The target is Lin-28 homolog B.

Target sequence: VLILSTAFFYVVCTCDEEPFEPILAGSGYCKWFNVRMGFGFISMTSSEGKPVDPPLDVFVHQSKLVMEGFRSLREGEQVEFTFKRSSKGLESLRVTGPGGGPCSGSDRRPKGKAPPLKHHFKGIIDHH

Starting binder sequence: SDEEMLRIIEFIVDFVIEKYPEKFNERRTRRLLRRLRRIARKNEDNPDKALDEIMEILEEVVNQ

The predicted pose of the binder on its target:
Amino acid sequence: VLILSTAFFYVVCTCDEEPFEPILAGSGYCKWFNVRMGFGFISMTSSEGKPVDPPLDVFVHQSKLVMEGFRSLREGEQVEFTFKRSSKGLESLRVTGPGGGPCSGSDRRPKGKAPPLKHHFKGIIDHH
Amino acid sequence: SDEEMLRIIEFIVDFVIEKYPEKFNERRTRRLLRRLRRIARKNEDNPDKALDEIMEILEEVVNQ
């Protein structure tokens, strides 16, 4: 009864029909990232402003990386992100570099191909 | 821990299957999971080695 009334007026609300998992903010560094498979894990060292020790692993897929061009992370690269808990573990939802800027990404291609040169100055107009 | 690595394996496998659904069925998925879990248990004291082996297998499977 109550659910039908709520859904009738504002369908933009997606709340309450499913189990709620809060979206949390965290920071840490790329533990490893496989550029061919397009995923890896972040070692989270801070969650919601609190230290996390030992670090917790957070899954990351290339589609969640905020950056231009080829989406990847370099081992040890510092990141800030949002994440949620899922049935399998912690999963990132949006991943940036420090301060909300773009991720740096992998510079190296062990397969003998140099990565594309990053044009950091391209985004002077895009950044504030 | 061993339980944490097993959860990570399930996460990775579910993602790989979603990306390459044509390469998997129930029998192949079950066989892959059993193989990867064995690697995790065998390398309980060296999770970096376990991950390296797991990623090699996944790359092999998707490149068939």

All structures and changes in binding described here are computed predictions, not measurements.

The first design makes the change I57V, and its predicted affinity stands about level with that of the starting sequence. Position 57 lies in the binder's third helix, where neither isoleucine nor valine keeps a lasting contact with the target. The binder settles somewhat differently, but removing a methyl group here seems to matter little. The starting sequence remains the parent sequence, on which the next change is made.

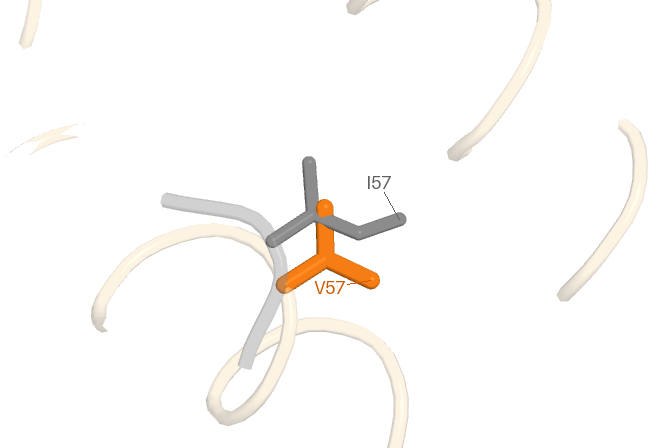
Close-up of I57V, with the old side chain gray and the new one orange; target residues are blue in these views, though none is near enough to appear here. These views use one predicted model apiece and draw its polar contacts as dashes; a bond that most other predictions lack is treated as absent in the text.

Next come F11Y and E59D, which together bring a predicted loss of affinity. In the parent sequence, Phe11 of the first helix rests against the target's Phe59, Lys88, Gly89 and Glu91, while Glu59 of the third helix hydrogen-bonds to the target's Asn34 and touches Met37. The variant cannot be placed reliably, so its contacts are unknown. Tyrosine's hydroxyl may fit poorly, or the shorter aspartate may fall short of Asn34. Neither change is kept.

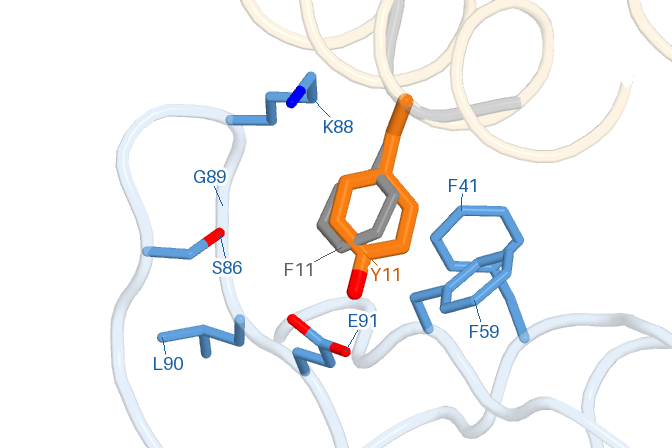
F11Y laid onto the earlier design's pose, with target Phe41, Phe59, Ser86, Lys88, Gly89, Leu90 and Glu91.

With I8Q and R28M, the modelled design looks like a large upgrade. Ile8, in the first helix, simply lies against the target's Phe41. Gln8 keeps that contact and adds hydrogen bonds to the target's Trp32 and Asp57, suggesting that this spot suits a side chain with a polar tip. Position 28, in the second helix, stays off the target as either residue. The binder also repositions: its Glu18 gains a salt bridge to the target's Lys88, its Glu59 reaches Arg36, and its Met55 loses touch with Met37. Gln8 offers the more visible explanation, but the gain belongs to the pair. This design becomes the parent sequence.

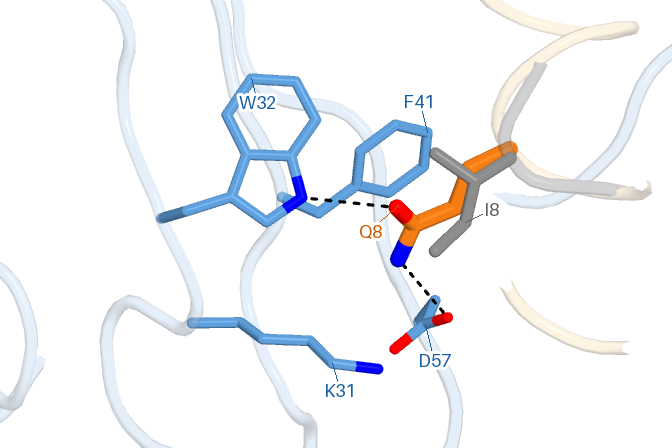
I8Q, with the old binder laid onto the new pose, beside target Lys31, Trp32, Phe41 and Asp57.

R31A with R34K is predicted to leave complex formation essentially unaffected. Both positions are in the binder's second helix, and neither engages the target consistently before or after. Dropping one positive charge and exchanging another for lysine appears to be tolerated there. The parent sequence stays as it is.

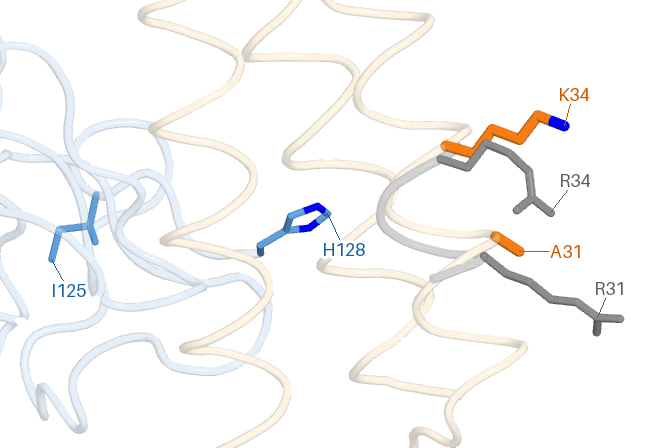
R31A and R34K, with target Ile125 and His128.

The combination of M28R, L51I and E60G is computed to reduce affinity. Of these binder positions only 51, in the third helix, meets the target, and both leucine and isoleucine lie against Trp32. Elsewhere, the binder's Val16 picks up the target's Phe39, while its Asp48 comes close to the like-charged Glu75. That repulsion could contribute, as could a flexible glycine weakening the helix or a poorer fit of isoleucine. The causes cannot be separated, and all three changes are dropped.

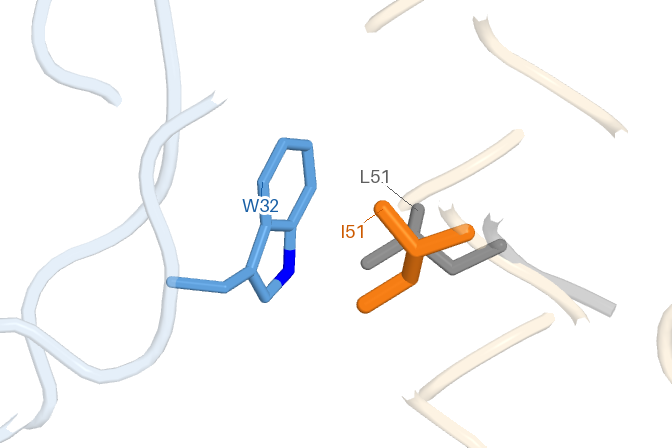
L51I, with target Trp32.

Applied to the parent sequence, F11A and F15G strongly disfavor binding in the prediction. The binder's Phe11 covers the target's Phe41, Phe59, Lys88 and Gly89, and Phe15, one helical turn along, covers Phe39, Phe59 and His61. With both rings gone, no dependable complex emerges. Burying aromatic surface against aromatic surface probably anchors this helix, and alanine and glycine offer almost nothing to bury. Both phenylalanines stay.

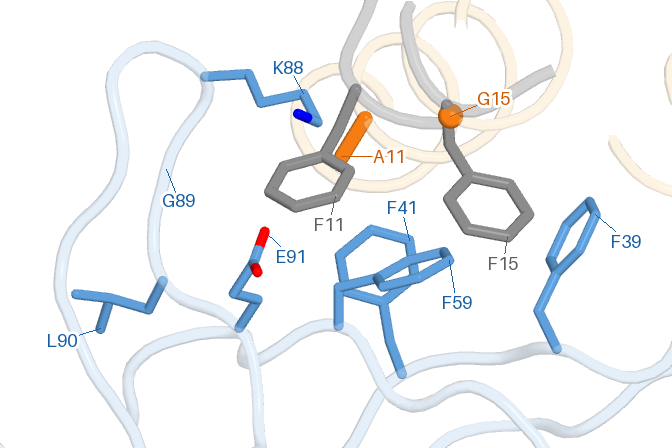
F11A and F15G laid onto the earlier design's pose, with target Phe39, Phe41, Phe59, Lys88, Gly89, Leu90 and Glu91.

After L51A and E60K, predicted affinity stands far below that of the parent sequence. The binder's Leu51 reaches the target's Trp32, whereas Ala51 does not, and the binder moves on the target. Position 60 has no persistent partner with either charge. Lost nonpolar cover for Trp32 is a plausible cause, although the charge reversal may share the responsibility. The pair is discarded.

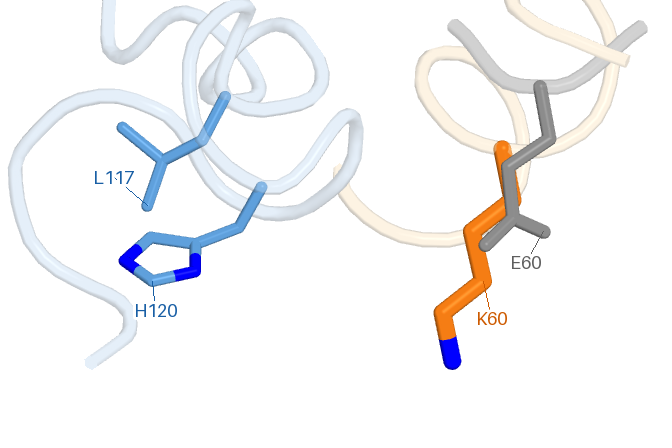
E60K, with target Leu117 and His120.

The single change E4Q brings a predicted gain in affinity. Glu4, near the start of the binder's first helix, forms a salt bridge with the target's Lys31 but also sits close to the negative Asp57. Gln4 only grazes Lys31, Pro55 and Asp57. Since glutamine is nearly the same shape but uncharged, relieving the repulsion appears to be worth more than the salt bridge. A favorable charge pair has to be judged along with its neighbors. This design becomes the parent sequence.

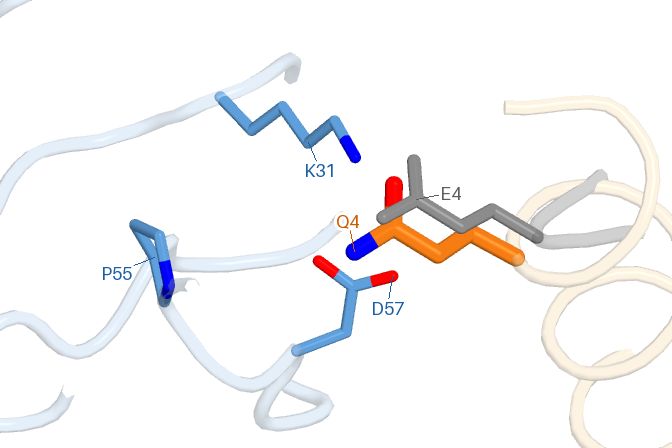
E4Q, with target Lys31, Pro55 and Asp57.

Modelled together, Q4F and E18D look like a large downgrade. The binder's Phe4 merely brushes the target's Asp57, so the ring finds little to bury itself against. Asp18, one methylene shorter than glutamate, loses the salt bridge to the target's Lys88, suggesting that reach matters as well as charge. Contacts gained by the binder's Met55 with Met37 and Glu59 with Asn34 do not make up the difference. Neither change is carried forward.

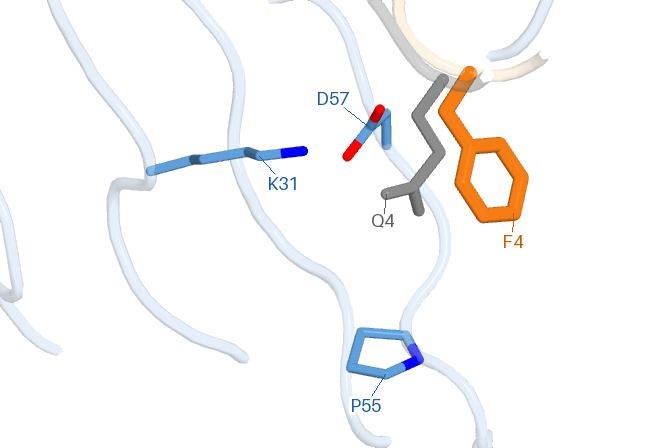
Q4F, with target Lys31, Pro55 and Asp57.

Q8K with L51I is expected to disfavor complex formation strongly. The binder's Lys8 makes a salt bridge to the target's Asp57, but gives up glutamine's hydrogen bonds and its contact with Phe41, and brings a positive charge near Lys31. Ile51 still touches Trp32, and the binder's Val16 gains Phe39. As at position 4, a neutral amide may suit the adjacent opposite charges better than a charged group does. However, L51I also appeared in an earlier weakened design, so lysine cannot take all the blame. Both changes are set aside.

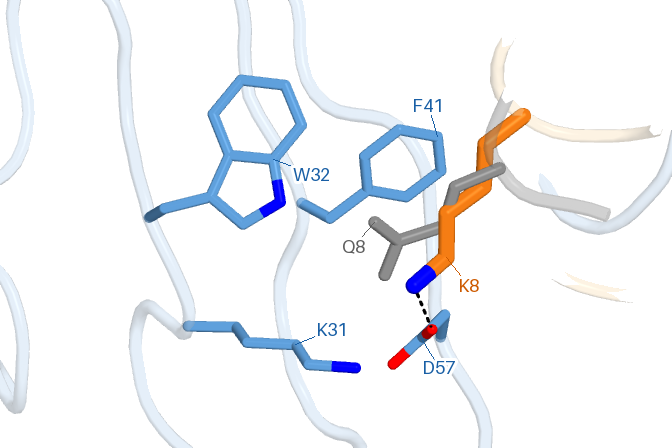
Q8K, with target Lys31, Trp32, Phe41 and Asp57.

The set F15V, M55Y and L58K is computed to be sharply affinity-reducing, and gives no trustworthy placement of the binder. In the parent sequence, Phe15 covers the target's Phe39, Phe59 and His61, Met55 fits against Trp32, Asn34 and Phe39, and Leu58 lightly touches Met37. Valine shrinks the first of these, tyrosine puts a rigid ring at the second, and lysine adds charge beside a nonpolar residue. Any of them could be harmful, and none is kept.

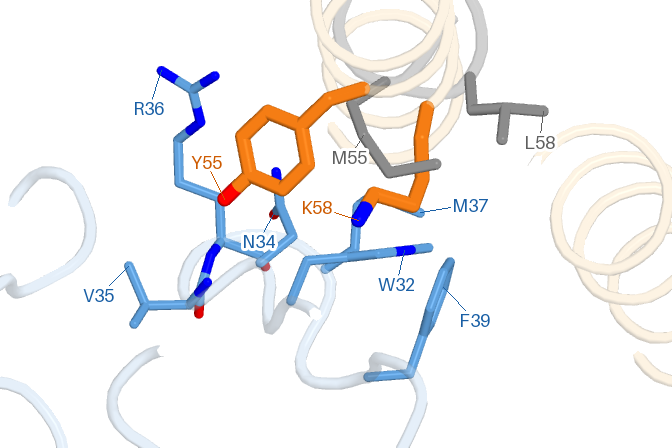
M55Y and L58K laid onto the earlier design's pose, with target Trp32, Asn34, Val35, Arg36, Met37 and Phe39.

Applied alone to the parent sequence, M55F disfavors predicted binding. The binder's Phe55 still meets the target's Trp32 and Asn34, but loses the contact that methionine makes with Phe39. A flexible, unbranched side chain can probably follow this uneven surface better than a flat ring can, which would also fit the preceding result with tyrosine. Met55 is retained.

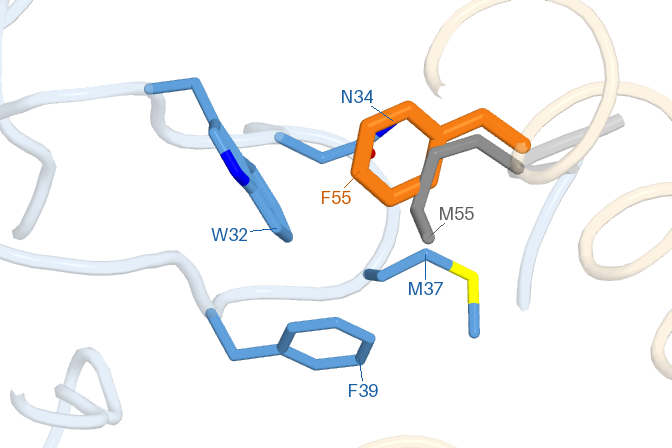
M55F, with target Trp32, Asn34, Met37 and Phe39.

After D14E, E18F and L58F, computed affinity stands far below that of the parent sequence. The binder's Asp14 normally leans on the target's Lys88, and Glu18 pairs with that lysine's charge. Phenylalanine cannot form such a salt bridge, and at position 58 it adds bulk where leucine only skims the target's Met37. The variant's arrangement is too uncertain to show which change matters most. The parent sequence is unchanged.

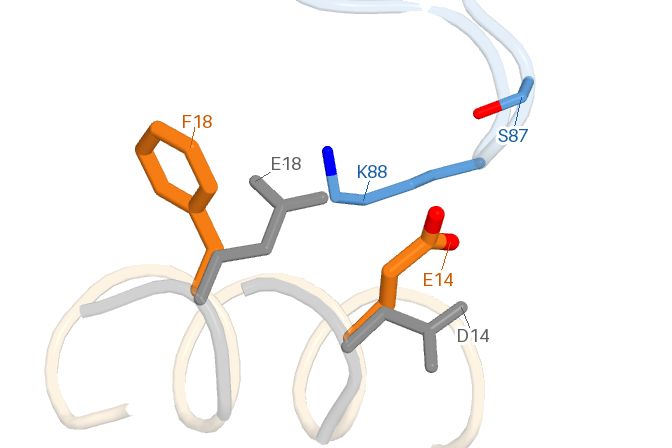
D14E and E18F laid onto the earlier design's pose, with target Ser87 and Lys88.

Q4T, E18D and M55Y together bring a large predicted loss of affinity, again without a convincing bound arrangement. Threonine shortens the binder side chain beside the target's Lys31, Pro55 and Asp57. Aspartate has already failed to reach the target's Lys88 from position 18, and rings at position 55 have appeared only in weakened designs. Those two changes could account for the result, so little can be concluded about threonine. All three are dropped.

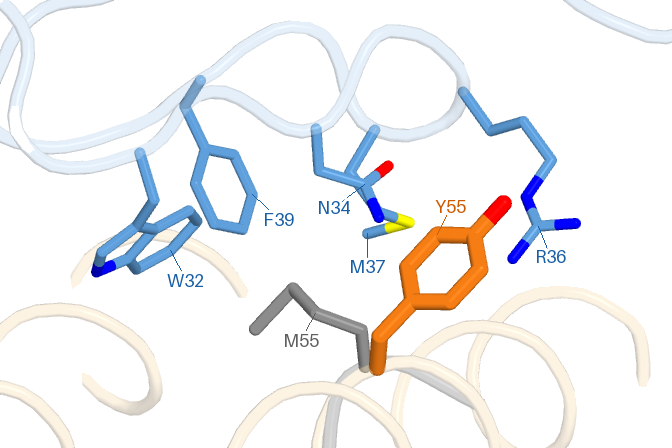
M55Y laid onto the earlier design's pose, with target Trp32, Asn34, Arg36, Met37 and Phe39.

In the model, D14W looks like a downgrade. The binder's Trp14 lies against the target's Lys88, as aspartate does, but the salt bridge from Glu18 to that lysine disappears. Elsewhere, the binder's Gln4 gains a hydrogen bond to the backbone of the target's Pro55, Val16 gains Phe39, and Met55 gains Met37. These additions do not compensate, which suggests that the small acid and the neighboring salt bridge serve Lys88 better than a bulky ring here. Asp14 stays.

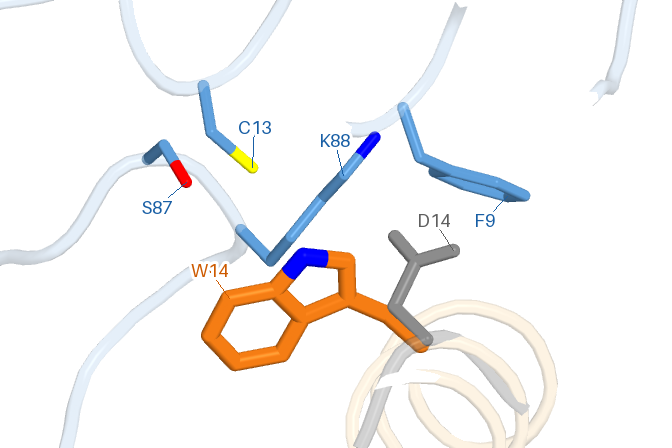
D14W, with the old binder laid onto the new pose, beside target Phe9, Cys13, Ser87 and Lys88.

M5T, F15W and L32V together are predicted to favor complex formation strongly. The binder's Trp15 keeps phenylalanine's contacts with the target's Phe39, Phe59 and His61, and extends to Lys88. Binder positions 5 and 32, in the first and second helices, remain clear of the target. The additional contacts of Gln4, Val16 and Met55 seen with D14W return, this time with the Glu18 salt bridge intact. A larger ring filling out the aromatic patch is an attractive explanation, consistent with the poor designs carrying glycine or valine there, but F15W is not tested alone. All three changes enter the parent sequence.

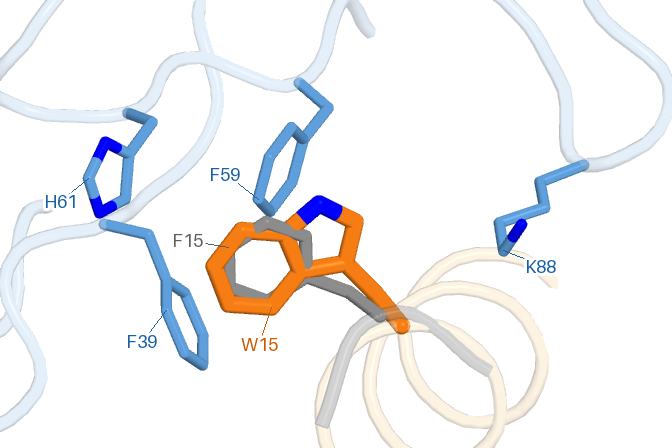
F15W, with target Phe39, Phe59, His61 and Lys88.

V16T is computed to be roughly affinity-neutral. The binder's Val16 sits against the target's Met37 and Phe39. Threonine, similar in shape but with a hydroxyl replacing a methyl, touches them only lightly, and the binder's Ile12 loses contact with Trp32. The looser contacts do not explain why the prediction holds steady. Val16 is kept.

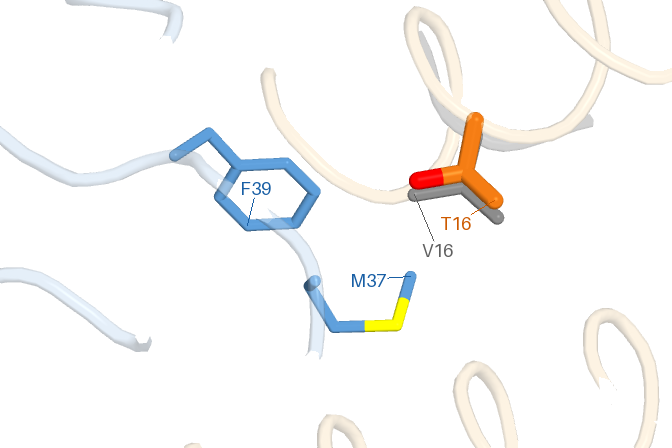
V16T, with target Met37 and Phe39.

The best design overall carries E4Q, M5T, I8Q, F15W, R28M and L32V. Its modelled interface is confident, and it is predicted to bind far better than the starting sequence.

Final binder sequence: SDEQTLRQIEFIVDWVIEKYPEKFNERMTRRVLRRLRRIARKNEDNPDKALDEIMEILEEVVNQ

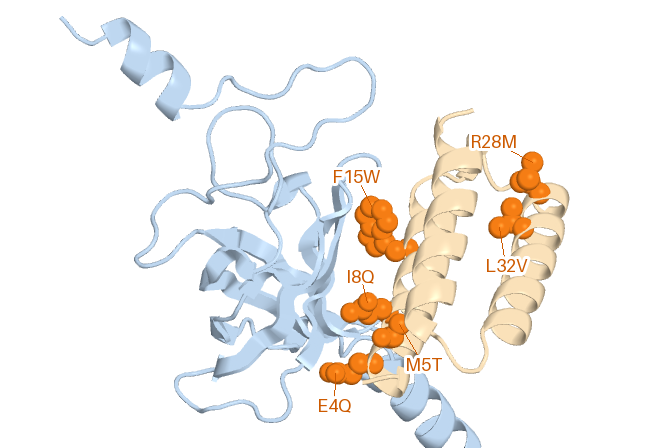
The whole final complex, with the target pale blue, the binder pale orange and the side chains that differ from the start shown as orange spheres.

The predictions favor a binder that covers the target's exposed aromatic strand residues and matches the polar groups around them. In the first helix, that means aromatic rings at binder positions 11 and 15, phenylalanine and tryptophan in the best design, spread over the target's Phe39, Phe41, Phe59 and His61. Nonpolar Ile12 lies against Trp32, Phe39 and Phe41, while position 16 accepts valine or threonine. Near the target's Lys31 and Asp57, neutral glutamines are favored at binder positions 4 and 8, hydrogen-bonding to the Pro55 backbone and to Trp32 and Asp57, respectively. The target's Lys88 appears best served by the binder's small Asp14 and a Glu18 long enough to form a salt bridge.

In the third helix, the predictions favor Leu51 against the target's Trp32 and a flexible Met55 across Trp32, Asn34, Met37 and Phe39. The binder's Glu59 hydrogen-bonds to Asn34, and Val62 adds cover for Met37. The changes to avoid are shrinking the aromatic anchors or Leu51, placing charge at 4 or 8, shortening or removing the acid at 18, and putting a bulky ring at 14 or 55. Of these cautions, those against Glu4, Trp14 and Phe55 rest on single changes, while the others are inferred from combinations.